# Tuning an antibody Fv against a MoaD/ThiS family protein

The target was a MoaD/ThiS family protein from Solidesulfovibrio.

Target sequence: MSRAVSVRLLAGLARQAASAPPDGRLDLADGETVASLAARCGVDPAAVGTVLVNGRAAGPEVRLAPGDDVVFVPPITGG

Starting Fv, numbered sequentially along each chain: VH: DVQLQESGPSLVKPSQTLSLTCSVTGDSITNKGWSWIRKFPGNRLEYMGYVRSKEDFHYNPSLKSRISITRDTSKNQYYLDLNSVTTEDTATYYCANDNLKYWGQGTLVTVSA VL: DIVLTQSPATLSVTPGNSVSLSCRASQSILELVHWYQQKSHESPRLLIKYADTLLSGIPSRFRGRGRGTRFRLSINSVETEDFGMYFCQQMVSLNPTFGGGTKLEIK

In silico complex, binder last:
Amino acid sequence: MSRAVSVRLLAGLARQAASAPPDGRLDLADGETVASLAARCGVDPAAVGTVLVNGRAAGPEVRLAPGDDVVFVPPITGG
Amino acid sequence: DVQLQESGPSLVKPSQTLSLTCSVTGDSITNKGWSWIRKFPGNRLEYMGYVRSKEDFHYNPSLKSRISITRDTSKNQYYLDLNSVTTEDTATYYCANDNLKYWGQGTLVTVSA
Amino acid sequence: DIVLTQSPATLSVTPGNSVSLSCRASQSILELVHWYQQKSHESPRLLIKYADTLLSGIPSRFRGRGRGTRFRLSINSVETEDFGMYFCQQMVSLNPTFGGGTKLEIK
């Protein structure tokens, strides 16, 4: 657990992501960012509206730390 | 396991600055986010803000001009400063980690003349 | 701000019976709701993340469900240790907000 992050893909993103971790946990690579994590999960950037790191919106360049809770959120109807 | 403990004054006079310390044991505060939350009389909870780094922090807009959350990684502590307090700032103050899984025990701060 | 409205404000129950607590959001927050328990003289305890995910060490009699604007916390066969306050919280916006709480008390 000391080098892992929690990953959740909301609202059907898990069905779209070919490489989503089956237990919702993924070992953190050195220098891992939101963008690199998304790529490792097979998440299509066009299918994601926002990414939350510990409940807060985070850009693709944000670096992740062990124990972070990462949630991929689809676009909310723009309104 | 991570443990957090709040410390600071229990009584503060109006117009003064409320200053609290959160001491963290069992984990390093470096590269992680740390929050302050308060609970008013009547059981209303209010998220006050968090700090992760100089570039990664957030303050509740209702407190923005009055609040500062800082840290000292060498002491493994982080801090709350709330300026210009009034009796409406009387509450139990909690420190917590950023996903709000680990909480301190809480410290009651009364603002009274 | 996203407003979370919890109902009822107080729920009286005999131990052994089951209860369901409501949390309603002022706008859709998908499943981005957490539930906390707070007993007298204790700090809040995170029970459930993301509407339905039970934290390790939380008894299986607790269950969360919901999506969009309507969320519920259920406790099957309430035990005496379960009495206290329950809060829902959203983490969708930059400024997280909490519901006003439901007090679960012995009938």
């Amino acid at each position: 657990m000391s080098r892992a992050v929690s990953v959740r893909l909301l609202a059907g993103l898990a069905r779209q992501a070919a490489s989503a971790p089956p237990d919702g946990r993924l070992d953190l690579a050195d220098g891992e960012t939101v963008a690199s994590l998304a790529a490792r999960c097979g998440v299509d950037p066009a299918a994601v509206g926002t990414v939350l790191v510990n409940g807060r919106a985070a850009g693709p360049e944000v670096r992740l730390a062990p124990g972070d809770d990462v949630v991929f959120v689809p676009p909310i109807t723009g309104g | 396991d991570v443990q957090l403990q709040e410390s600071g004054p229990s009584l503060v006079k109006p117009s003064q600055t409320l200053s609290l310390t959160c001491s963290v044991t069992g984990d390093s505060i470096t590269n992680k986010g740390w929050s302050w939350i308060r609970k008013f009389p009547g059981n209303r909870l209010e998220y006050m803000g968090y700090v992760r780094s100089k570039e990664d922090f957030h303050y509740n807009p209702s407190l923005k001009s009055r609040i500062s959350i800082t840290r000292d990684t060498s002491k493994n502590q982080y801090y709350l400063d709330l300026n210009s307090v009034t009796t409406e700032d009387t509450a139990t103050y909690y420190c917590a980690n950023d996903n709000l899984k680990y909480w301190g025990q809480g410290t009651l701060v009364t603002v009274s003349a | 701000d996203i407003v979370l409205t919890q109902s009822p404000a107080t729920l009286s129950v005999t131990p052994g019976n089951s209860v369901s607590l409501s949390c309603r959001a002022s706008q859709s927050i998908l499943e981005l709701v957490h539930w906390y328990q707070q007993k007298s003289h204790e700090s809040p305890r995170l029970l459930i993340k993301y509407a339905d995910t039970l934290l390790s060490g939380i008894p299986s009699r607790f269950r969360g469900r919901g999506r969009g604007t309507r969320f519920r916390l259920s406790i099957n066969s309430v035990e005496t240790e379960d009495f206290g306050m329950y809060f829902c919280q959203q983490m969708v916006s930059l400024n997280p907000t909490f519901g006003g709480g439901t007090k679960l008390e012995i009938k």

All structures and outcomes here came from computed predictions of the interface, and no affinity was measured.

## Trial 1: Light position 91

Swapping light Met91 to Ile, in CDR-L3, improved predicted binding. The methionine had rested against target Gly55, whereas the isoleucine only grazed that residue and target Leu52. Isoleucine is shorter and less flexible, but these faint contacts did not explain the gain. The variant became the running best.

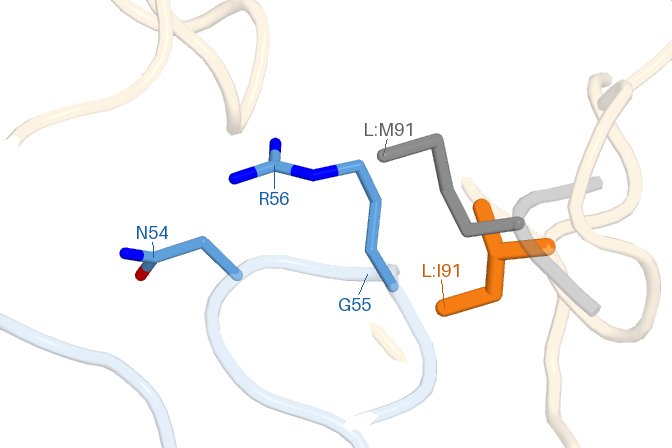
Light Met91 to Ile near target Asn54, Gly55 and Arg56, with the old side chain gray, the new one orange and the target's residues blue. Dashes in these pictures mark polar contacts in a single prediction; the text counts only contacts that most of the models share.

## Trial 2: Light position 55

With light Leu55 to Met, predicted binding was essentially unchanged. Neither side chain at this CDR-L2 position kept a lasting contact with the target, so exchanging one hydrophobic residue for another probably had little to act on. Leucine stayed.

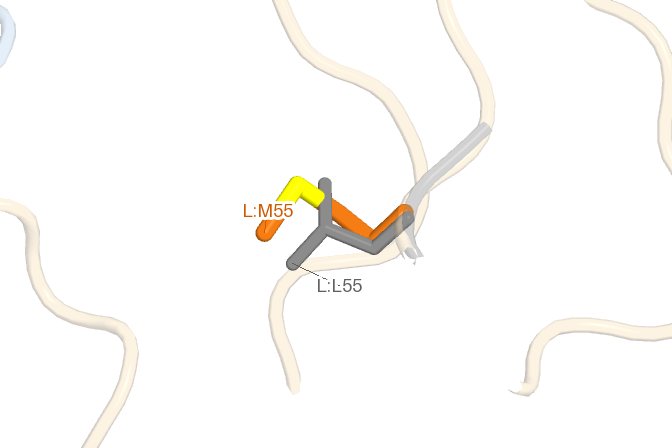
Light Leu55 to Met, with no target residue close enough to be drawn.

## Trial 3: Light position 52

Light Asp52 to Glu, also in CDR-L2, left predicted binding about the same. The aspartate had only brushed target Arg8. Glutamate offered the same charge with a longer reach, yet it found no stable partner, and the swap was dropped.

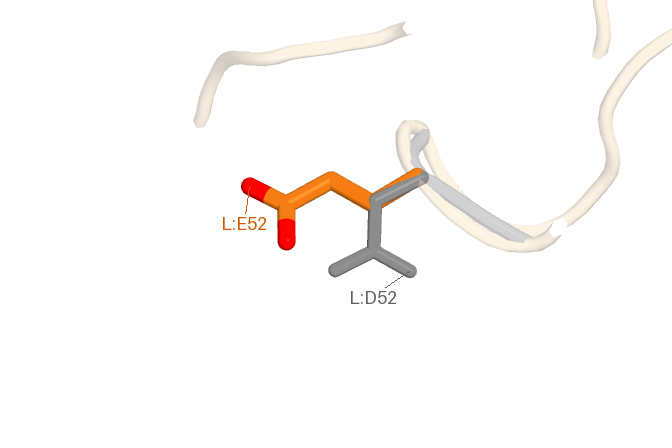
Light Asp52 to Glu, with no target residue within drawing range.

## Trial 4: Heavy position 52 and light position 28

Heavy Arg52 to Phe together with light Ser28 to Trp greatly reduced predicted binding. The arginine, in CDR-H2, had hydrogen-bonded to the backbone of target Arg63, while lying near the like charge of target Arg56. The serine, in CDR-L1, had hardly reached target Ile76.

The variant could not be placed reliably on the target. Phenylalanine's ring cannot supply that hydrogen bond and tryptophan adds considerable bulk, so either could have been responsible. Neither was kept.

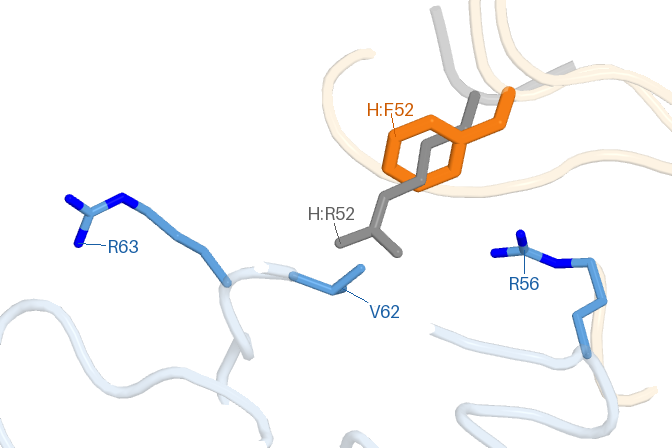
Heavy Arg52 to Phe beside target Arg56, Val62 and Arg63.

## Trial 5: Heavy position 52

On its own, heavy Arg52 to Glu was predicted to impair binding severely. On charge alone, an acid might have suited nearby target Arg56, but no dependable binding arrangement emerged. Like phenylalanine, glutamate cannot donate a side-chain hydrogen bond to the backbone of target Arg63, which suggested that this bond mattered more than the repulsion. Arginine remained.

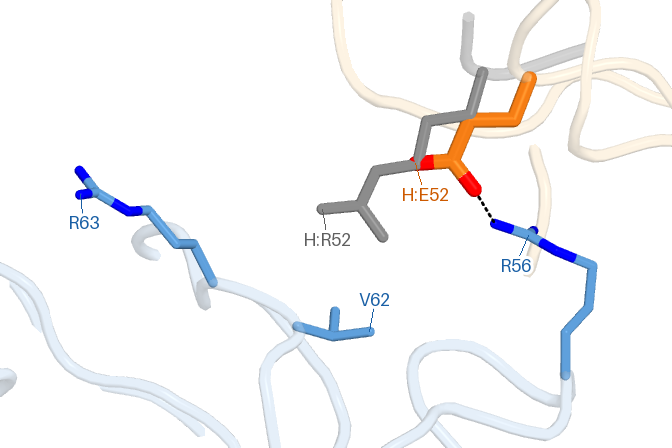
Heavy Arg52 to Glu beside target Arg56, Val62 and Arg63.

## Trial 6: Heavy position 33

Predicted binding was reduced by heavy Gly33 to Gln, in CDR-H1. The glycine had been in marginal contact with target Arg56, and the variant's placement was uncertain. Glutamine may have crowded the site, or the loop may have needed glycine's backbone freedom. The swap was discarded.

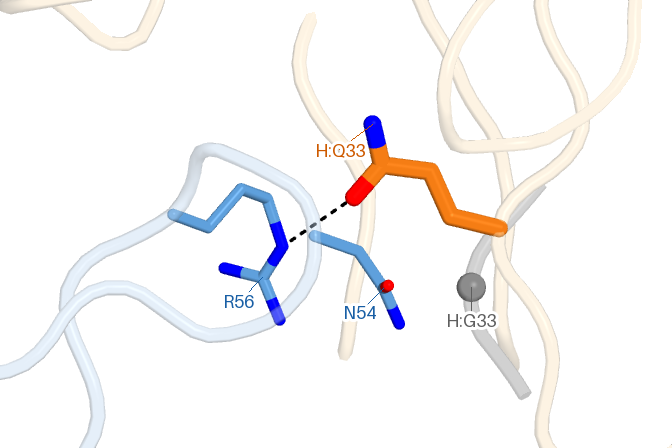
Heavy Gly33 to Gln near target Asn54 and Arg56.

## Trial 7: Heavy position 50

Heavy Tyr50 to Gln was predicted to impair binding. This CDR-H2 tyrosine had both lain against target Arg56 and hydrogen-bonded to it, and without it the modelled complex was unreliable. Glutamine can form hydrogen bonds but lacks the broad aromatic face that suits an arginine, a plausible reason for the loss. Tyrosine was retained.

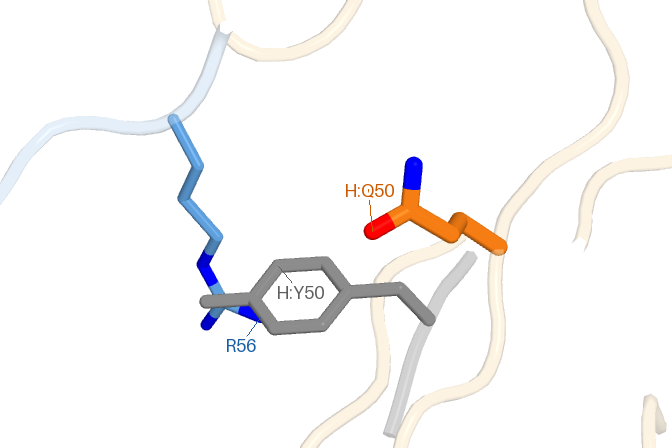
Heavy Tyr50 to Gln next to target Arg56.

## Trial 8: Light position 32

Changing light Leu32 to Asp sharply reduced predicted binding. From CDR-L1, the leucine had nestled against target Leu10, Leu52 and Val73, and the variant had no trustworthy docked position. Burying a polar group on such a hydrophobic patch strips away its water without offering a partner, which was the likely cost. The running best stood.

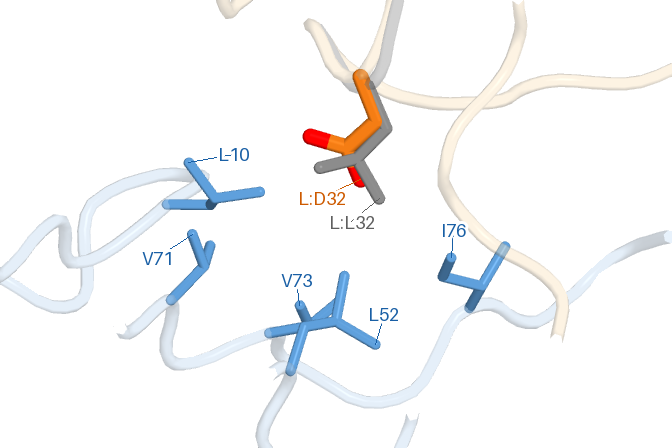
Light Leu32 to Asp, laid onto the earlier pose, with target Leu10, Leu52, Val71, Val73 and Ile76.

## Trial 9: Light position 31

The swap of light Glu31 to Val, in CDR-L1, was predicted to impair binding greatly. The glutamate had leaned on target Leu10, so a hydrophobic replacement looked reasonable, yet the variant could not be positioned with confidence. That contact did not explain the size of the loss, though valine's short, branched shape may have fitted poorly. Glutamate stayed.

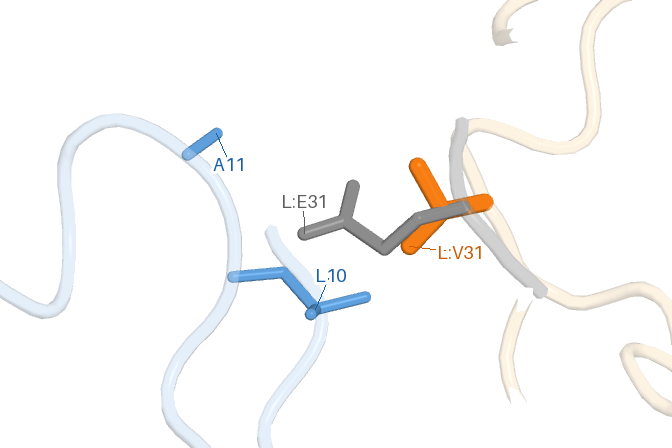
Light Glu31 to Val beside target Leu10 and Ala11.

## Trial 10: Heavy position 99 and light position 53

Predicted binding improved when heavy Asn99 to Ala was combined with light Thr53 to Glu. In CDR-H3, the alanine sat against target Asn54 as the asparagine had. In CDR-L2, the threonine's hydrogen bond to target Arg8 gave way to a salt bridge from the glutamate. Heavy Tyr47, in the framework, also gained a hydrogen bond to target Arg56.

The new charge pair was an appealing explanation, but neither swap was tested alone. Both entered the running best.

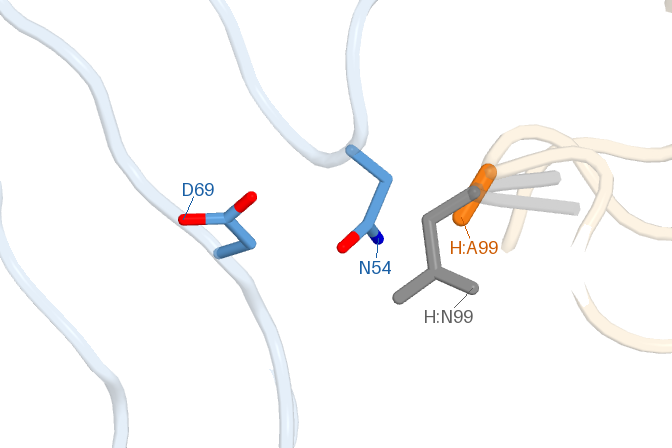
Heavy Asn99 to Ala near target Asn54 and Asp69.

## Trial 11: Heavy position 56

Heavy Asp56 to Val, in CDR-H2, was predicted to improve binding. The aspartate had only skimmed target Ala57 and Val62, while the valine settled against the latter, probably because a nonpolar side chain suited that surface better. Elsewhere, heavy Lys32 came to rest on target Ala65 and light Pro96 on target Arg56, although heavy Ala99 lost its packing with target Asn54. The swap was carried forward.

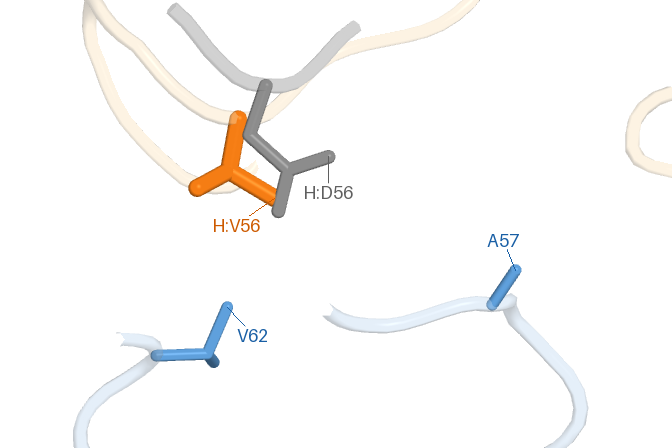
Heavy Asp56 to Val beside target Ala57 and Val62.

## Trial 12: Light positions 30 and 53

Pairing light Leu30 to Arg with light Glu53 to Phe reduced predicted binding. The CDR-L1 leucine had covered target Pro74 and Ile76. Arginine kept the latter contact and hydrogen-bonded to the backbone of target Pro75. Phenylalanine gave up the salt bridge to target Arg8 and made no lasting contact in return. The lost charge pair, the altered packing or both could have accounted for the decline, and both swaps were dropped.

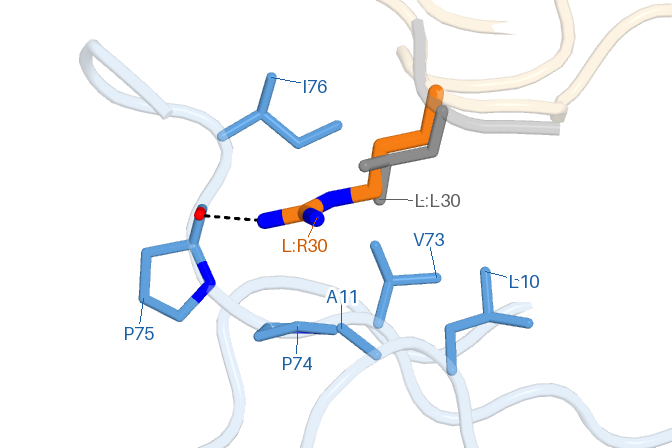
Light Leu30 to Arg among target Leu10, Ala11, Val73, Pro74, Pro75 and Ile76.

## Trial 13: Heavy position 98 and light position 92

Heavy Asp98 to Gly with light Val92 to Leu reduced predicted binding by a wide margin. The CDR-H3 aspartate had pressed against target Asn54 and hydrogen-bonded to it, whereas glycine only grazed target Asn54 and Arg56. In CDR-L3, leucine lay on target Ile76 just as valine had, and heavy Ala99 regained its packing with target Asn54. The missing aspartate was the likelier cause, though the paired swaps left this unproven. Neither was adopted.

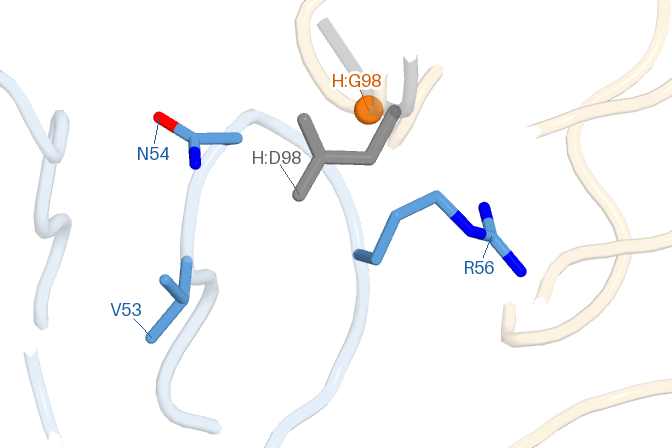
Heavy Asp98 to Gly near target Val53, Asn54 and Arg56.

## Trial 14: Heavy position 32

Exchanging heavy Lys32 to Arg, in CDR-H1, improved predicted binding. Where lysine had rested on target Ala65, arginine hydrogen-bonded to the backbone of target Pro66. Neighbouring heavy Asn31 also gained packing against target Arg63 and a hydrogen bond to the backbone of target Leu64. With the charge preserved, arginine's reach and extra donors may have seated the two loops together more closely. This became the running best.

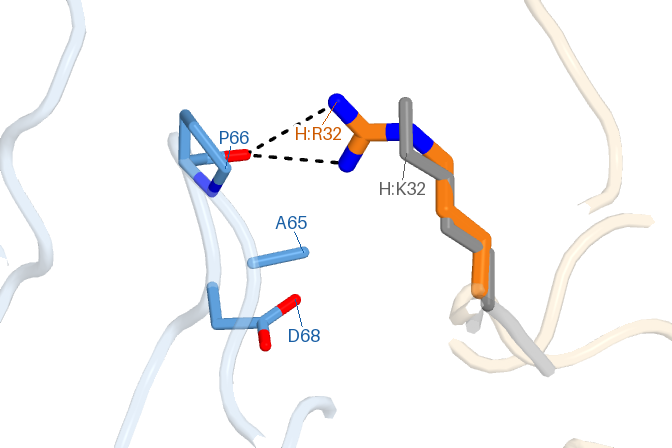
Heavy Lys32 to Arg beside target Ala65, Pro66 and Asp68.

## Trial 15: Heavy position 98

Heavy Asp98 to Leu, made alone, was predicted to impair binding heavily. The aspartate had still been hydrogen-bonded to target Asn54, and the variant yielded no reliable complex. Leucine offered bulk but, like glycine, no side-chain acceptor, which supported the idea that the polar contact was what counted. Aspartate was kept.

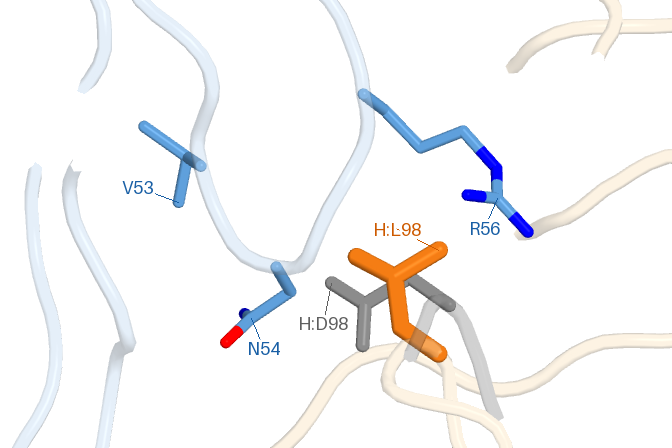
Heavy Asp98 to Leu near target Val53, Asn54 and Arg56.

## Trial 16: Light position 94

Predicted binding was practically unchanged by light Leu94 to Ile, in CDR-L3. The isoleucine made firmer contact with target Ala57, which the leucine had just touched. That small patch of packing apparently added little, and the running best stayed as it was.

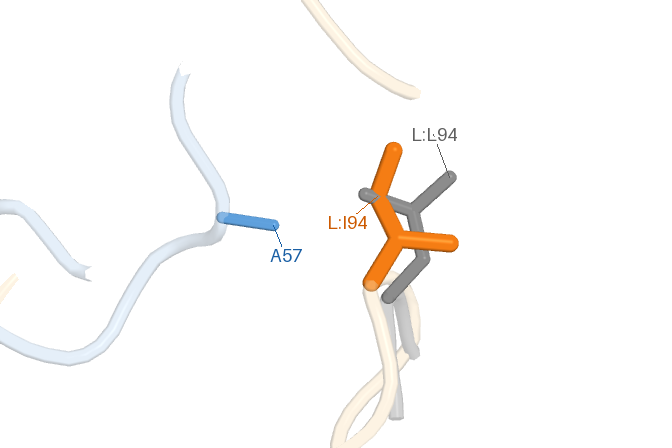
Light Leu94 to Ile next to target Ala57.

## Trial 17: Light position 32

Light Leu32 to Gln greatly reduced predicted binding. The leucine had been sitting on target Leu10 and Val73, and the variant's placement was again doubtful. Since neutral glutamine fared as poorly as aspartate had, the patch seemed to disfavor polar groups generally, charged or not. Leucine remained.

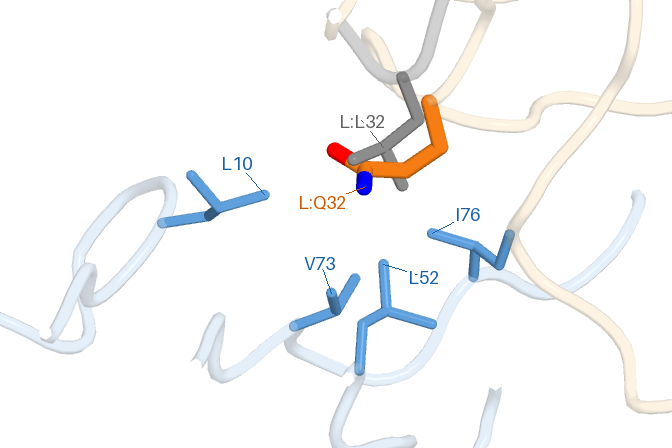
Light Leu32 to Gln among target Leu10, Leu52, Val73 and Ile76.

## The final design

The best design overall came from trial 14. It carried heavy Lys32 to Arg, Asp56 to Val and Asn99 to Ala, with light Thr53 to Glu and Met91 to Ile. Its interface was modelled with confidence, and predicted binding was greatly improved over the start.

Final sequence: VH: DVQLQESGPSLVKPSQTLSLTCSVTGDSITNRGWSWIRKFPGNRLEYMGYVRSKEVFHYNPSLKSRISITRDTSKNQYYLDLNSVTTEDTATYYCANDALKYWGQGTLVTVSA VL: DIVLTQSPATLSVTPGNSVSLSCRASQSILELVHWYQQKSHESPRLLIKYADELLSGIPSRFRGRGRGTRFRLSINSVETEDFGMYFCQQIVSLNPTFGGGTKLEIK

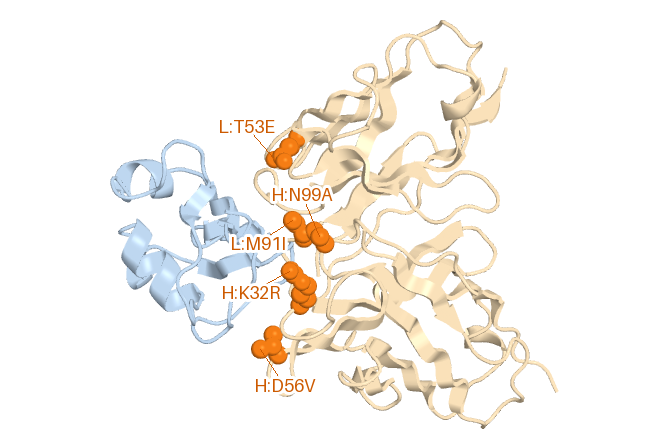
The whole final complex, with the target pale blue, the binder pale orange and side chains that differ from the start as orange spheres.

## What the target wants from a binder

The predictions favored hydrophobic side chains on the target's nonpolar surfaces: light Leu32 on target Leu10 and Val73, light Ile91 on target Leu52, and heavy Val56 on target Val62. Light Leu30 and Val92 covered target Ile76, but neither was varied alone.

On the polar surfaces, they favored an acceptor, heavy Asp98, for target Asn54 and an aromatic ring, heavy Tyr50, against target Arg56. The target loop from Arg63 to Pro66 suited long hydrogen-bond donors, supplied by heavy Arg32 and Arg52, with the latter also pairing with target Asp68. An acid at light 53 facing target Arg8 appeared helpful, though its effect was never isolated. Light Lys49 and Tyr50 engaged target Asp69 but went untested.

The predictions argued against polar residues at light 32, added bulk at heavy 33, valine in place of light Glu31, and the loss of heavy Tyr50, Arg52 or Asp98. Conservative swaps at light 52, 55 and 94, at or beyond the edge of the interface, offered no clear predicted benefit.